The target is a bacterial HPr family phosphocarrier protein.

Target sequence: MRAATTTIVNRLGLHARPAMTFVEEASRFIAEITVRKCCEGETVDGKSILQMLMLAGTCGTLIEITADGTDENDALAALVRLVELRFGEDE

Starting nanobody (VHH), numbered sequentially along the chain: QVQLQESGGGLVQAGGSLRLSCVASGRTSDDYVDVWFRQAPGKERKFVAAIWGGSTAYAESVKGRFTISRDNAKNTVHLQMNSLKPEDTAVYYCHSYYREENREYWGKGTQVTVSS

A model of the two together, with the target as the first chain:
């Protein structure tokens, strides 16, 4: 099991498009993926669009991504990078 | 081009109910996520409720009071808001994301005001 923290930096935060982009990337991996707001939030399933939306992450929110499985390192690296790249949004 | 139009907002006393509707025109796909967001003055736009494939999710602050539903025949998503509180006062935005087109849409918003 590996975990990393990262900050949501796209202007509109986790609306449906970036939430689905995260879910689709996470679903490429075998590892179980969970996400929470640091450091008190309930965890959500990173492979569930509705749970990711429930997270309600806004620009500036610090999140913790946890990956647990055989490909956990690759999954964590990919998902952190996706967040750092603003889910492909220009702002 | 999909367009979203909200209706049903207004002024209501605390404890009252409102039903918001969001009508979509120009849909090009069956695979979409519908979401309600709200934005109070001076605050960030925050998640309220979502529906996808018959499954629903709610913000903790509205769980048990608000119900999202979808009428596919009318291309309409609804938000039933019961037991309204002054803190529910906001502009409510309809939001849809079309997965296969990777396209998203927002309505112009409808004002909900809950008085004490």
């Amino acid at each position: 099991m590996r975990a990393a923290t990262t900050t949501i930096v796209n202007r509109l935060g986790l609306h449906a498009r970036p939430a689905m982009t995260f879910v689709e990337e996470a679903s490429r991996f075998i590892a179980e993926i969970t996400v929470r707001k640091c450091c008190e939030g309930e965890t959500v399933d990173g492979k569930s669009i509705l749970q990711m939306l429930m997270l309600a992450g806004t620009c500036g929110t610090l999140i913790e991504i946890t990956a647990d499985g055989t490909d956990e390192n690759d999954a964590l690296a990919a998902l952190v990078r996706l967040v750092e790249l603003r889910f492909g949004e220009d702002e | 081009q999909v367009q979203l139009q909200e209706s049903g907002g207004g002024l209501v006393q605390a404890g009252g109910s409102l039903r918001l509707s969001c009508v979509a025109s120009g849909r090009t796909s069956d695979d979409y996520v519908d979401v309600w967001f709200r934005q109070a003055p001076g605050k960030e736009r925050k998640f309220v409720a979502a529906i996808w494939g018959g499954s629903t999710a709610y913000a903790e602050s509205v769980k048990g009071r608000f119900t999202i539903s979808r009428d596919n025949a009318k291309n309409t998503v609804h938000l039933q808001m019961n037991s309204l509180k002054p803190e529910d006062t906001a502009v409510y935005y309809c939001h849809s994301y079309y997965r296969e087109e990777n396209r998203e849409y927002w309505g112009k918003g409808t004002q909900v005001t809950v008085s004490s």

None of these binders has been made or tested, so all the structures and binding effects below are predictions.

Step 1 swaps Y58V in CDR2 and Y97L in CDR3, and predicted affinity is essentially unchanged. Binder position 58 only grazes target M54 with either side chain. At 97, leucine lies against target A16, R17 and M20 just as tyrosine does, which suggests that a sizeable nonpolar group can cover this patch without a ring or hydroxyl. The starting design remains the baseline.

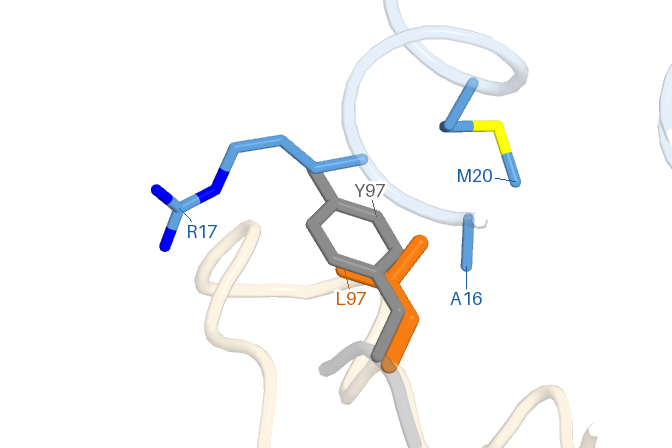
Y97L beside target A16, R17 and M20, with the old side chain in gray, the new one in orange and target residues in blue. Dashes in these pictures mark polar contacts in a single prediction; the text counts only contacts that most of the models share.

Step 2 makes three CDR2 swaps, I51A, S55T and Y58H, which together are predicted to improve binding. Binder positions 51 and 55 stay at the fringe of target L50, and 58 at the fringe of target M54. The visible gain is in CDR1, where binder V33 now reaches target I49. The loop may sit a little differently over this hydrophobic helix, but no single swap can be credited. All three enter the baseline.

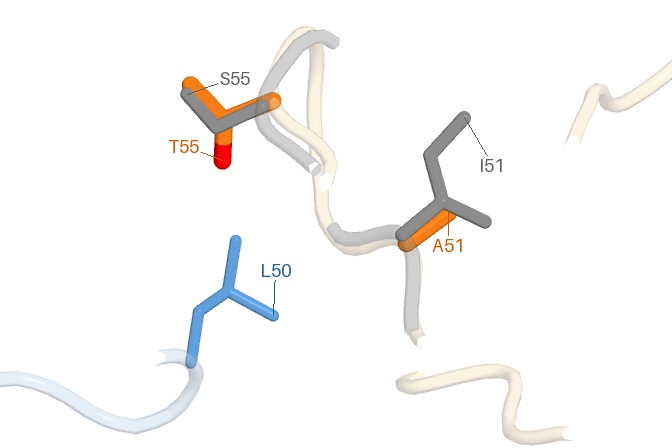
I51A and S55T near target L50.

Step 3 combines V35R in CDR1 with A51L in CDR2. Predicted affinity falls sharply, and the model can no longer place the binder reliably. In the baseline, V35 lightly brushes target A16 and L53, while A51 is at the edge of target L50. A long, charged arginine looks ill suited to that nonpolar spot, though the leucine could contribute too. Neither swap is kept.

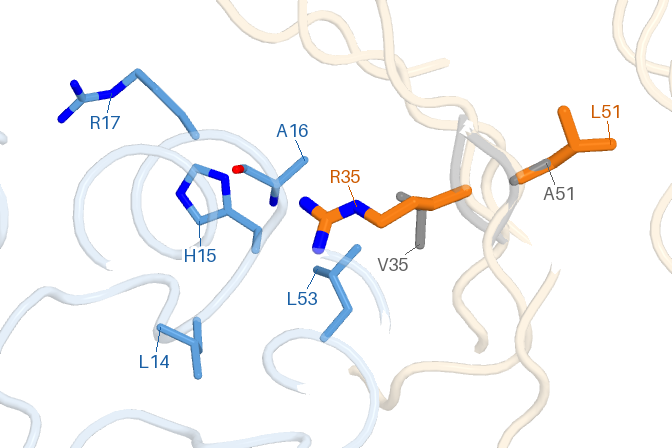
V35R and A51L, overlaid on the baseline pose, with target L14, H15, A16, R17 and L53.

Step 4 is H95M alone, in CDR3, and it is predicted to be highly damaging. No dependable binding mode emerges. Binder H95 rests against target A16 and hydrogen bonds to its backbone. Methionine offers similar bulk but no comparable polar group, so it would probably leave that piece of backbone covered and without a partner. H95 stays.

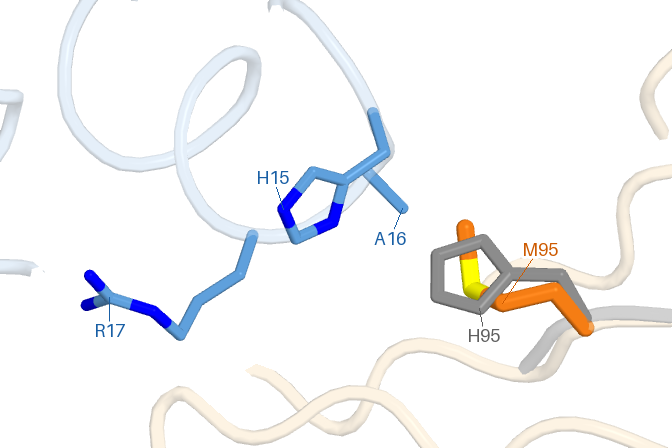
H95M superimposed on the baseline pose, next to target H15, A16 and R17.

Step 5 pairs T55L in CDR2 with E104H in CDR3. The pair is predicted to impair binding severely, leaving the docking uncertain. Binder T55 has only a glancing contact with target L50, whereas E104 hydrogen bonds to target H15 and lies along target R17. Histidine would remove the like-charge encounter between E104 and target E89, but it also gives up a negative charge beside R17. That may be a poor trade, although T55L could share the blame. The baseline is unchanged.

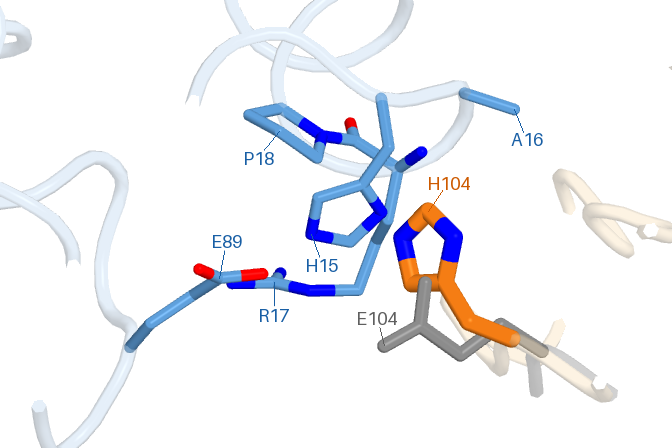
E104H placed on the baseline pose among target H15, A16, R17, P18 and E89.

Step 6 changes CDR3 with Y97S, R99K and E104K. Predicted affinity decreases greatly, and the complex has no trustworthy arrangement. Serine is too small to replace tyrosine's cover over target A16, R17 and M20. Lysine at 99 keeps the charge that pairs with target E24 but changes its reach and geometry, and lysine at 104 would put a positive charge beside target R17. Any of these could matter, and all are dropped.

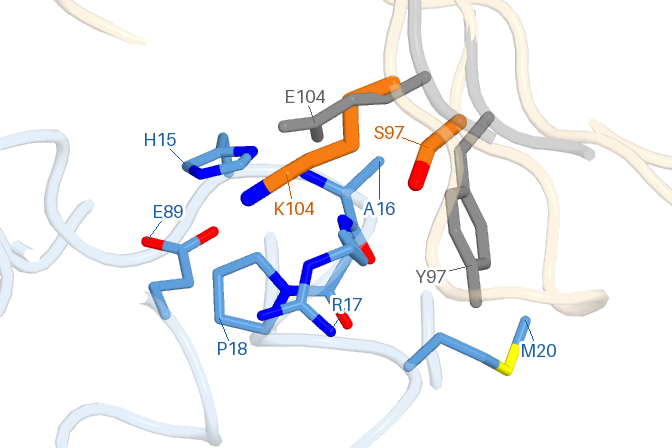
E104K and Y97S overlaid on the baseline pose, with target H15, A16, R17, P18, M20 and E89.

Step 7 brings in V33N, T55M and E104D, one in each CDR, and predicted affinity falls steeply. The binder's position again becomes unclear. Its V33 sits against target A16 and I49, where a polar amide would find little to compensate for lost water. T55M lengthens a side chain at the rim of target L50, and E104D shortens the acid near target H15 and R17 while keeping its charge. The asparagine is a plausible culprit, but this step cannot separate the three. The baseline stands.

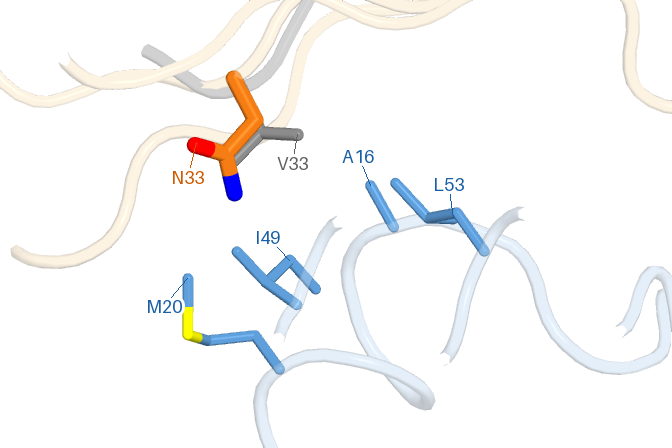
V33N mapped onto the baseline pose near target A16, M20, I49 and L53.

Step 8 reworks CDR2 with A51M, W52S and A57L, a set predicted to impair binding. Binder W52 spans target M20 and I49, while serine reaches only target L50. L57 retains alanine's contacts with target L50 and M54 and adds Q51, and M51 remains peripheral.

Elsewhere, binder T55 closes on target L50, and E104 gains contact with target H15 and a hydrogen bond to the R17 backbone. However, binder V33 leaves target I49, W106 leaves target H15, and the salt bridge from R99 to target E24 breaks. Losing the broad tryptophan ring may let the whole binder shift. These swaps are discarded.

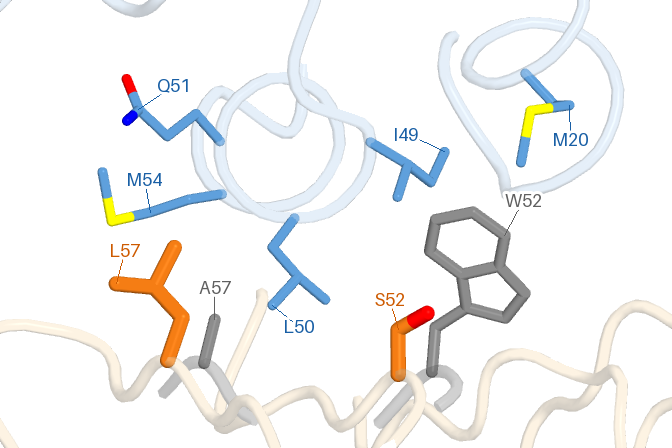
A57L and W52S with target M20, I49, L50, Q51 and M54.

Step 9 tries A51G, Y97T and N102M, which are predicted to be very damaging as a group. The model finds no convincing complex. Binder A51 and N102 only skim target L50 and R17, respectively, so the clearest loss is Y97's cover over target A16, R17 and M20. Threonine is probably too short for that job, and glycine might also loosen CDR2. Nothing carries forward.

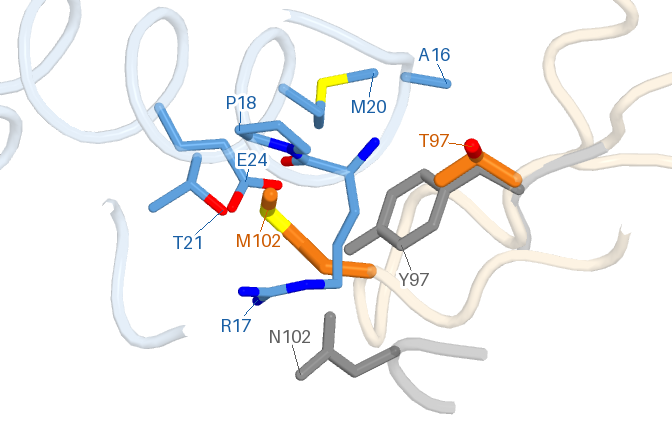
Y97T and N102M superimposed on the baseline pose, with target A16, R17, P18, M20, T21 and E24.

Step 10 is the single CDR1 swap V35I. Predicted affinity decreases drastically, with no reliable placement of the binder. V35 makes only faint contact with target A16 and L53, so its contacts do not explain such a large effect from one extra carbon. There may simply be no spare room here, which would also fit the V35R result. Valine stays.

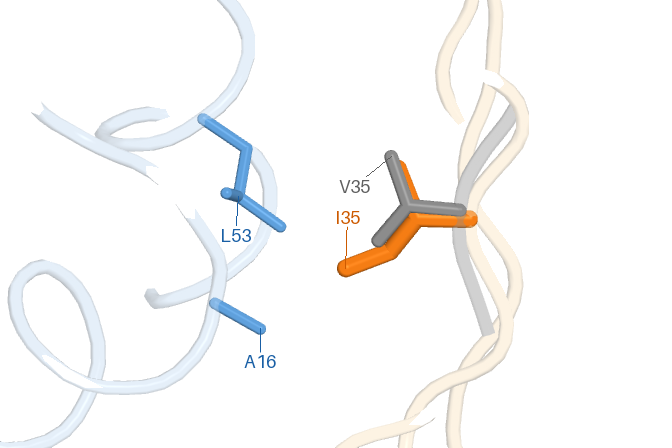
V35I near target A16 and L53.

Step 11 tests R99F in CDR3, and this swap is predicted to impair binding greatly. Binder R99 lies against target M20 and forms a salt bridge with target E24. Phenylalanine keeps only the M20 contact. Binder T55 gains contact with target L50, while V33 loses target I49. Arginine seems to suit this helix because its hydrocarbon stem can cover the methionine while its charged tip meets the glutamate. The baseline keeps R99.

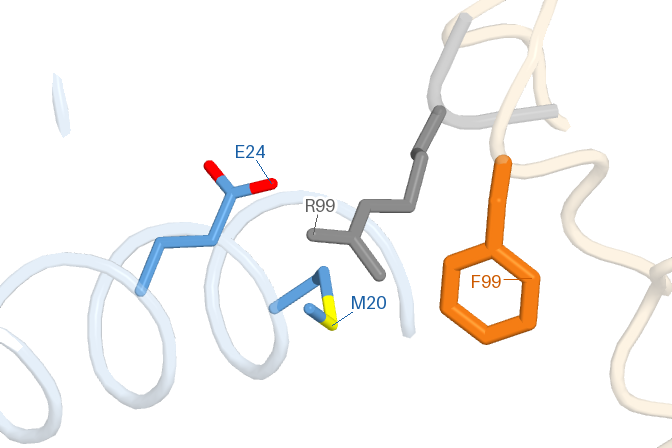
R99F facing target M20 and E24.

Step 12 combines H58Y, a return to the starting residue, with H95L. Predicted affinity falls a long way, and the binding mode is left unresolved. Binder position 58 is marginal to target M54, and tyrosine there is compatible with the starting complex. Suspicion therefore falls mainly on leucine at 95, which, like methionine, cannot hydrogen bond to the backbone of target A16. Both histidines are retained.

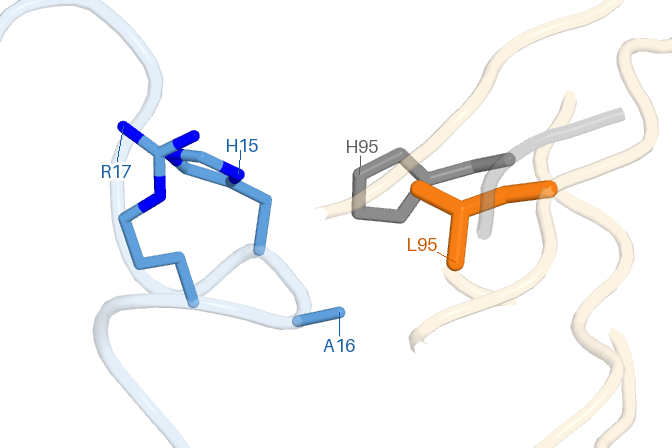
H95L beside target H15, A16 and R17.

Step 13 introduces A50V, T56D and Y97F. The combination is predicted to be severely damaging and yields no dependable complex. Phenylalanine keeps the ring that covers target A16, R17 and M20, and leucine manages without a hydroxyl in step 1, so Y97F is not an obvious cause. The CDR2 swaps add bulk near target L50 and L53 and a charge near L50, either of which could disturb that hydrophobic face. The baseline does not move.

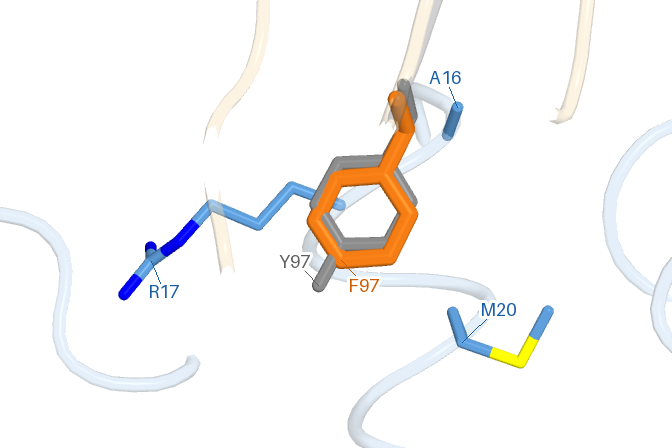
Y97F with target A16, R17 and M20.

Step 14 makes A51T, A57D and Y97D, and predicted affinity decreases sharply. The model cannot settle on how the proteins meet. Binder A51 is peripheral, but A57 sits against target L50 and M54, and Y97 covers target A16, R17 and M20. Aspartates at 57 and 97 would bring charge onto largely nonpolar surfaces, probably at a cost that nearby target R17 cannot offset. None of the swaps is adopted.

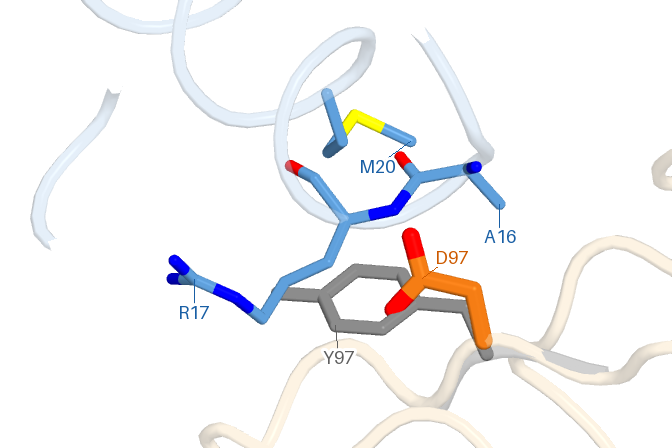
Y97D overlaid on the baseline pose, near target A16, R17 and M20.

Step 15 takes E104D by itself, and it is predicted to be advantageous. Binder E104 hydrogen bonds to target H15 and touches target R17, but sits close to the negative target E89. The shorter aspartate gives up the H15 bond, forms a salt bridge with R17 and no longer crowds E89. Framework E44 also picks up a hydrogen bond to target T58.

The same charge appears to be better placed on a shorter side chain. This also suggests that the loss in step 7 comes from V33N, T55M or the combination. D104 joins the baseline.

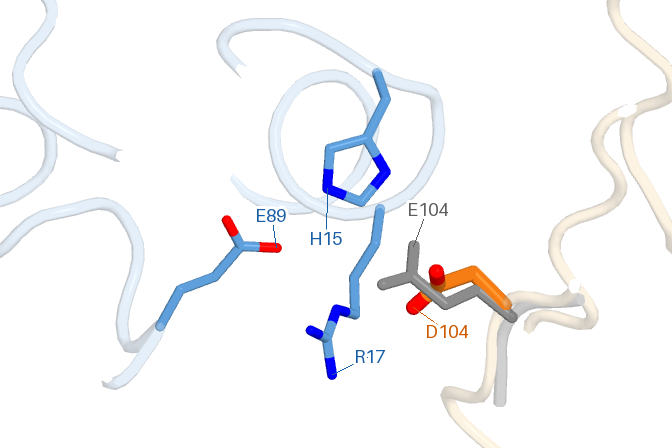
E104D among target H15, R17 and E89.

Step 16 applies V33I, A57L and N102L. Together they are predicted to impair binding heavily. Binder position 33 trades target A16 for M20 and I49, L57 touches target L50 and M54 as alanine does, and the backbone of L102 hydrogen bonds to target R17. Binder V35 and T55 also gain contact with target L53 and L50, respectively. These contacts look reasonable and do not account for the loss, a reminder that added contact need not mean a better fit. All three swaps are left behind.

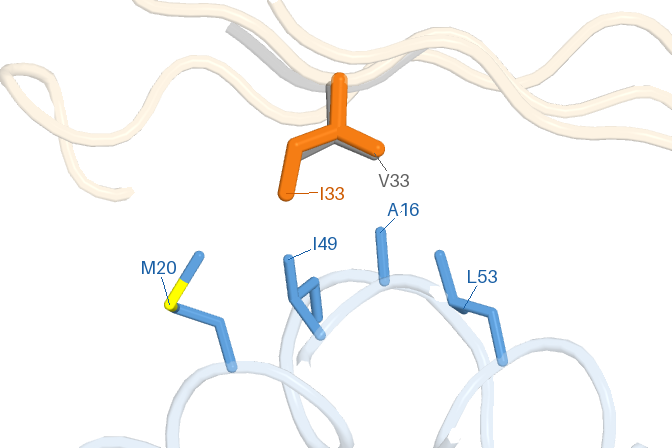
V33I with target A16, M20, I49 and L53.

Step 17 is H95N, and predicted affinity falls. In the current baseline, binder H95 nestles against target H15 and A16, hydrogen bonding to both H15 and the A16 backbone. Asparagine preserves only the backbone bond. Binder D104 switches from its salt bridge with target R17 to a hydrogen bond with H15, V33 loses target A16, and V35 gains target L53.

Unlike the methionine and leucine variants, this one still has a defined complex. The backbone bond may be what anchors the binder, with the histidine ring adding fit around it. H95 stays in the baseline.

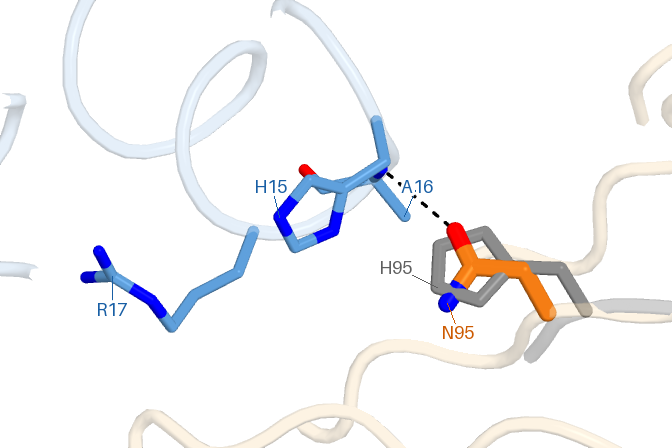
H95N next to target H15, A16 and R17.

Step 18 pairs V33L with A51I, which restores the starting residue at 51, and predicted affinity increases. Binder V33 touches target A16, whereas leucine extends across A16, I49 and L53. I51 has no consistent target contact. Binder T55, R99 and N102 draw closer to target L50, E24 and R17, respectively, while E44 loses its hydrogen bond to target T58. Leucine filling a hydrophobic patch is the most direct explanation, though I51 could help by supporting CDR2. Both swaps are kept.

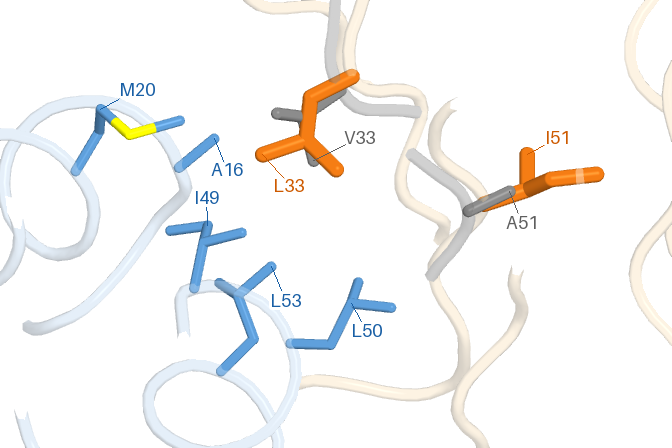
V33L and A51I with target A16, M20, I49, L50 and L53.

The step 18 design is the best overall. It differs from the start by V33L, S55T, Y58H and E104D, has a confidently modelled interface, and is predicted to bind much better.

Final sequence: QVQLQESGGGLVQAGGSLRLSCVASGRTSDDYLDVWFRQAPGKERKFVAAIWGGTTAHAESVKGRFTISRDNAKNTVHLQMNSLKPEDTAVYYCHSYYREENRDYWGKGTQVTVSS

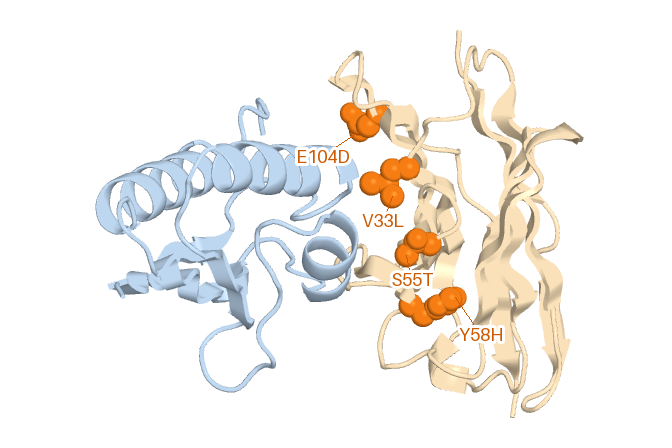
The whole final complex, with the target in pale blue, the binder in pale orange and side chains that differ from the start as orange spheres.

For this target, the predictions favor nonpolar cover over A16, M20, I49, L50, L53 and M54. The binder supplies it through L33, F47, W52, A57 and Y97, with T55 at the edge. Leucine appears to suit position 33, and position 97 seems to need a sizeable hydrophobic side chain, with leucine tolerated alongside Y58V. Binder framework residues contribute too, with F37 and W106 against target H15, W106 also against L12, and E44 against T58.

Around that surface, the predictions favor a few well-placed polar groups on the binder: histidine at 95 for target H15 and the A16 backbone, arginine at 99 for target M20 and E24, and aspartate at 104 to pair with target R17 while staying clear of E89.

The clearest things to avoid, because single swaps isolate their predicted cost, are replacing binder H95, especially with a nonpolar residue, removing the charge at 99, and enlarging V35. Evidence from combined swaps is less certain, but it also argues against shrinking W52 or Y97, putting polar or charged groups at 33 or 57, and giving up the acid at 104.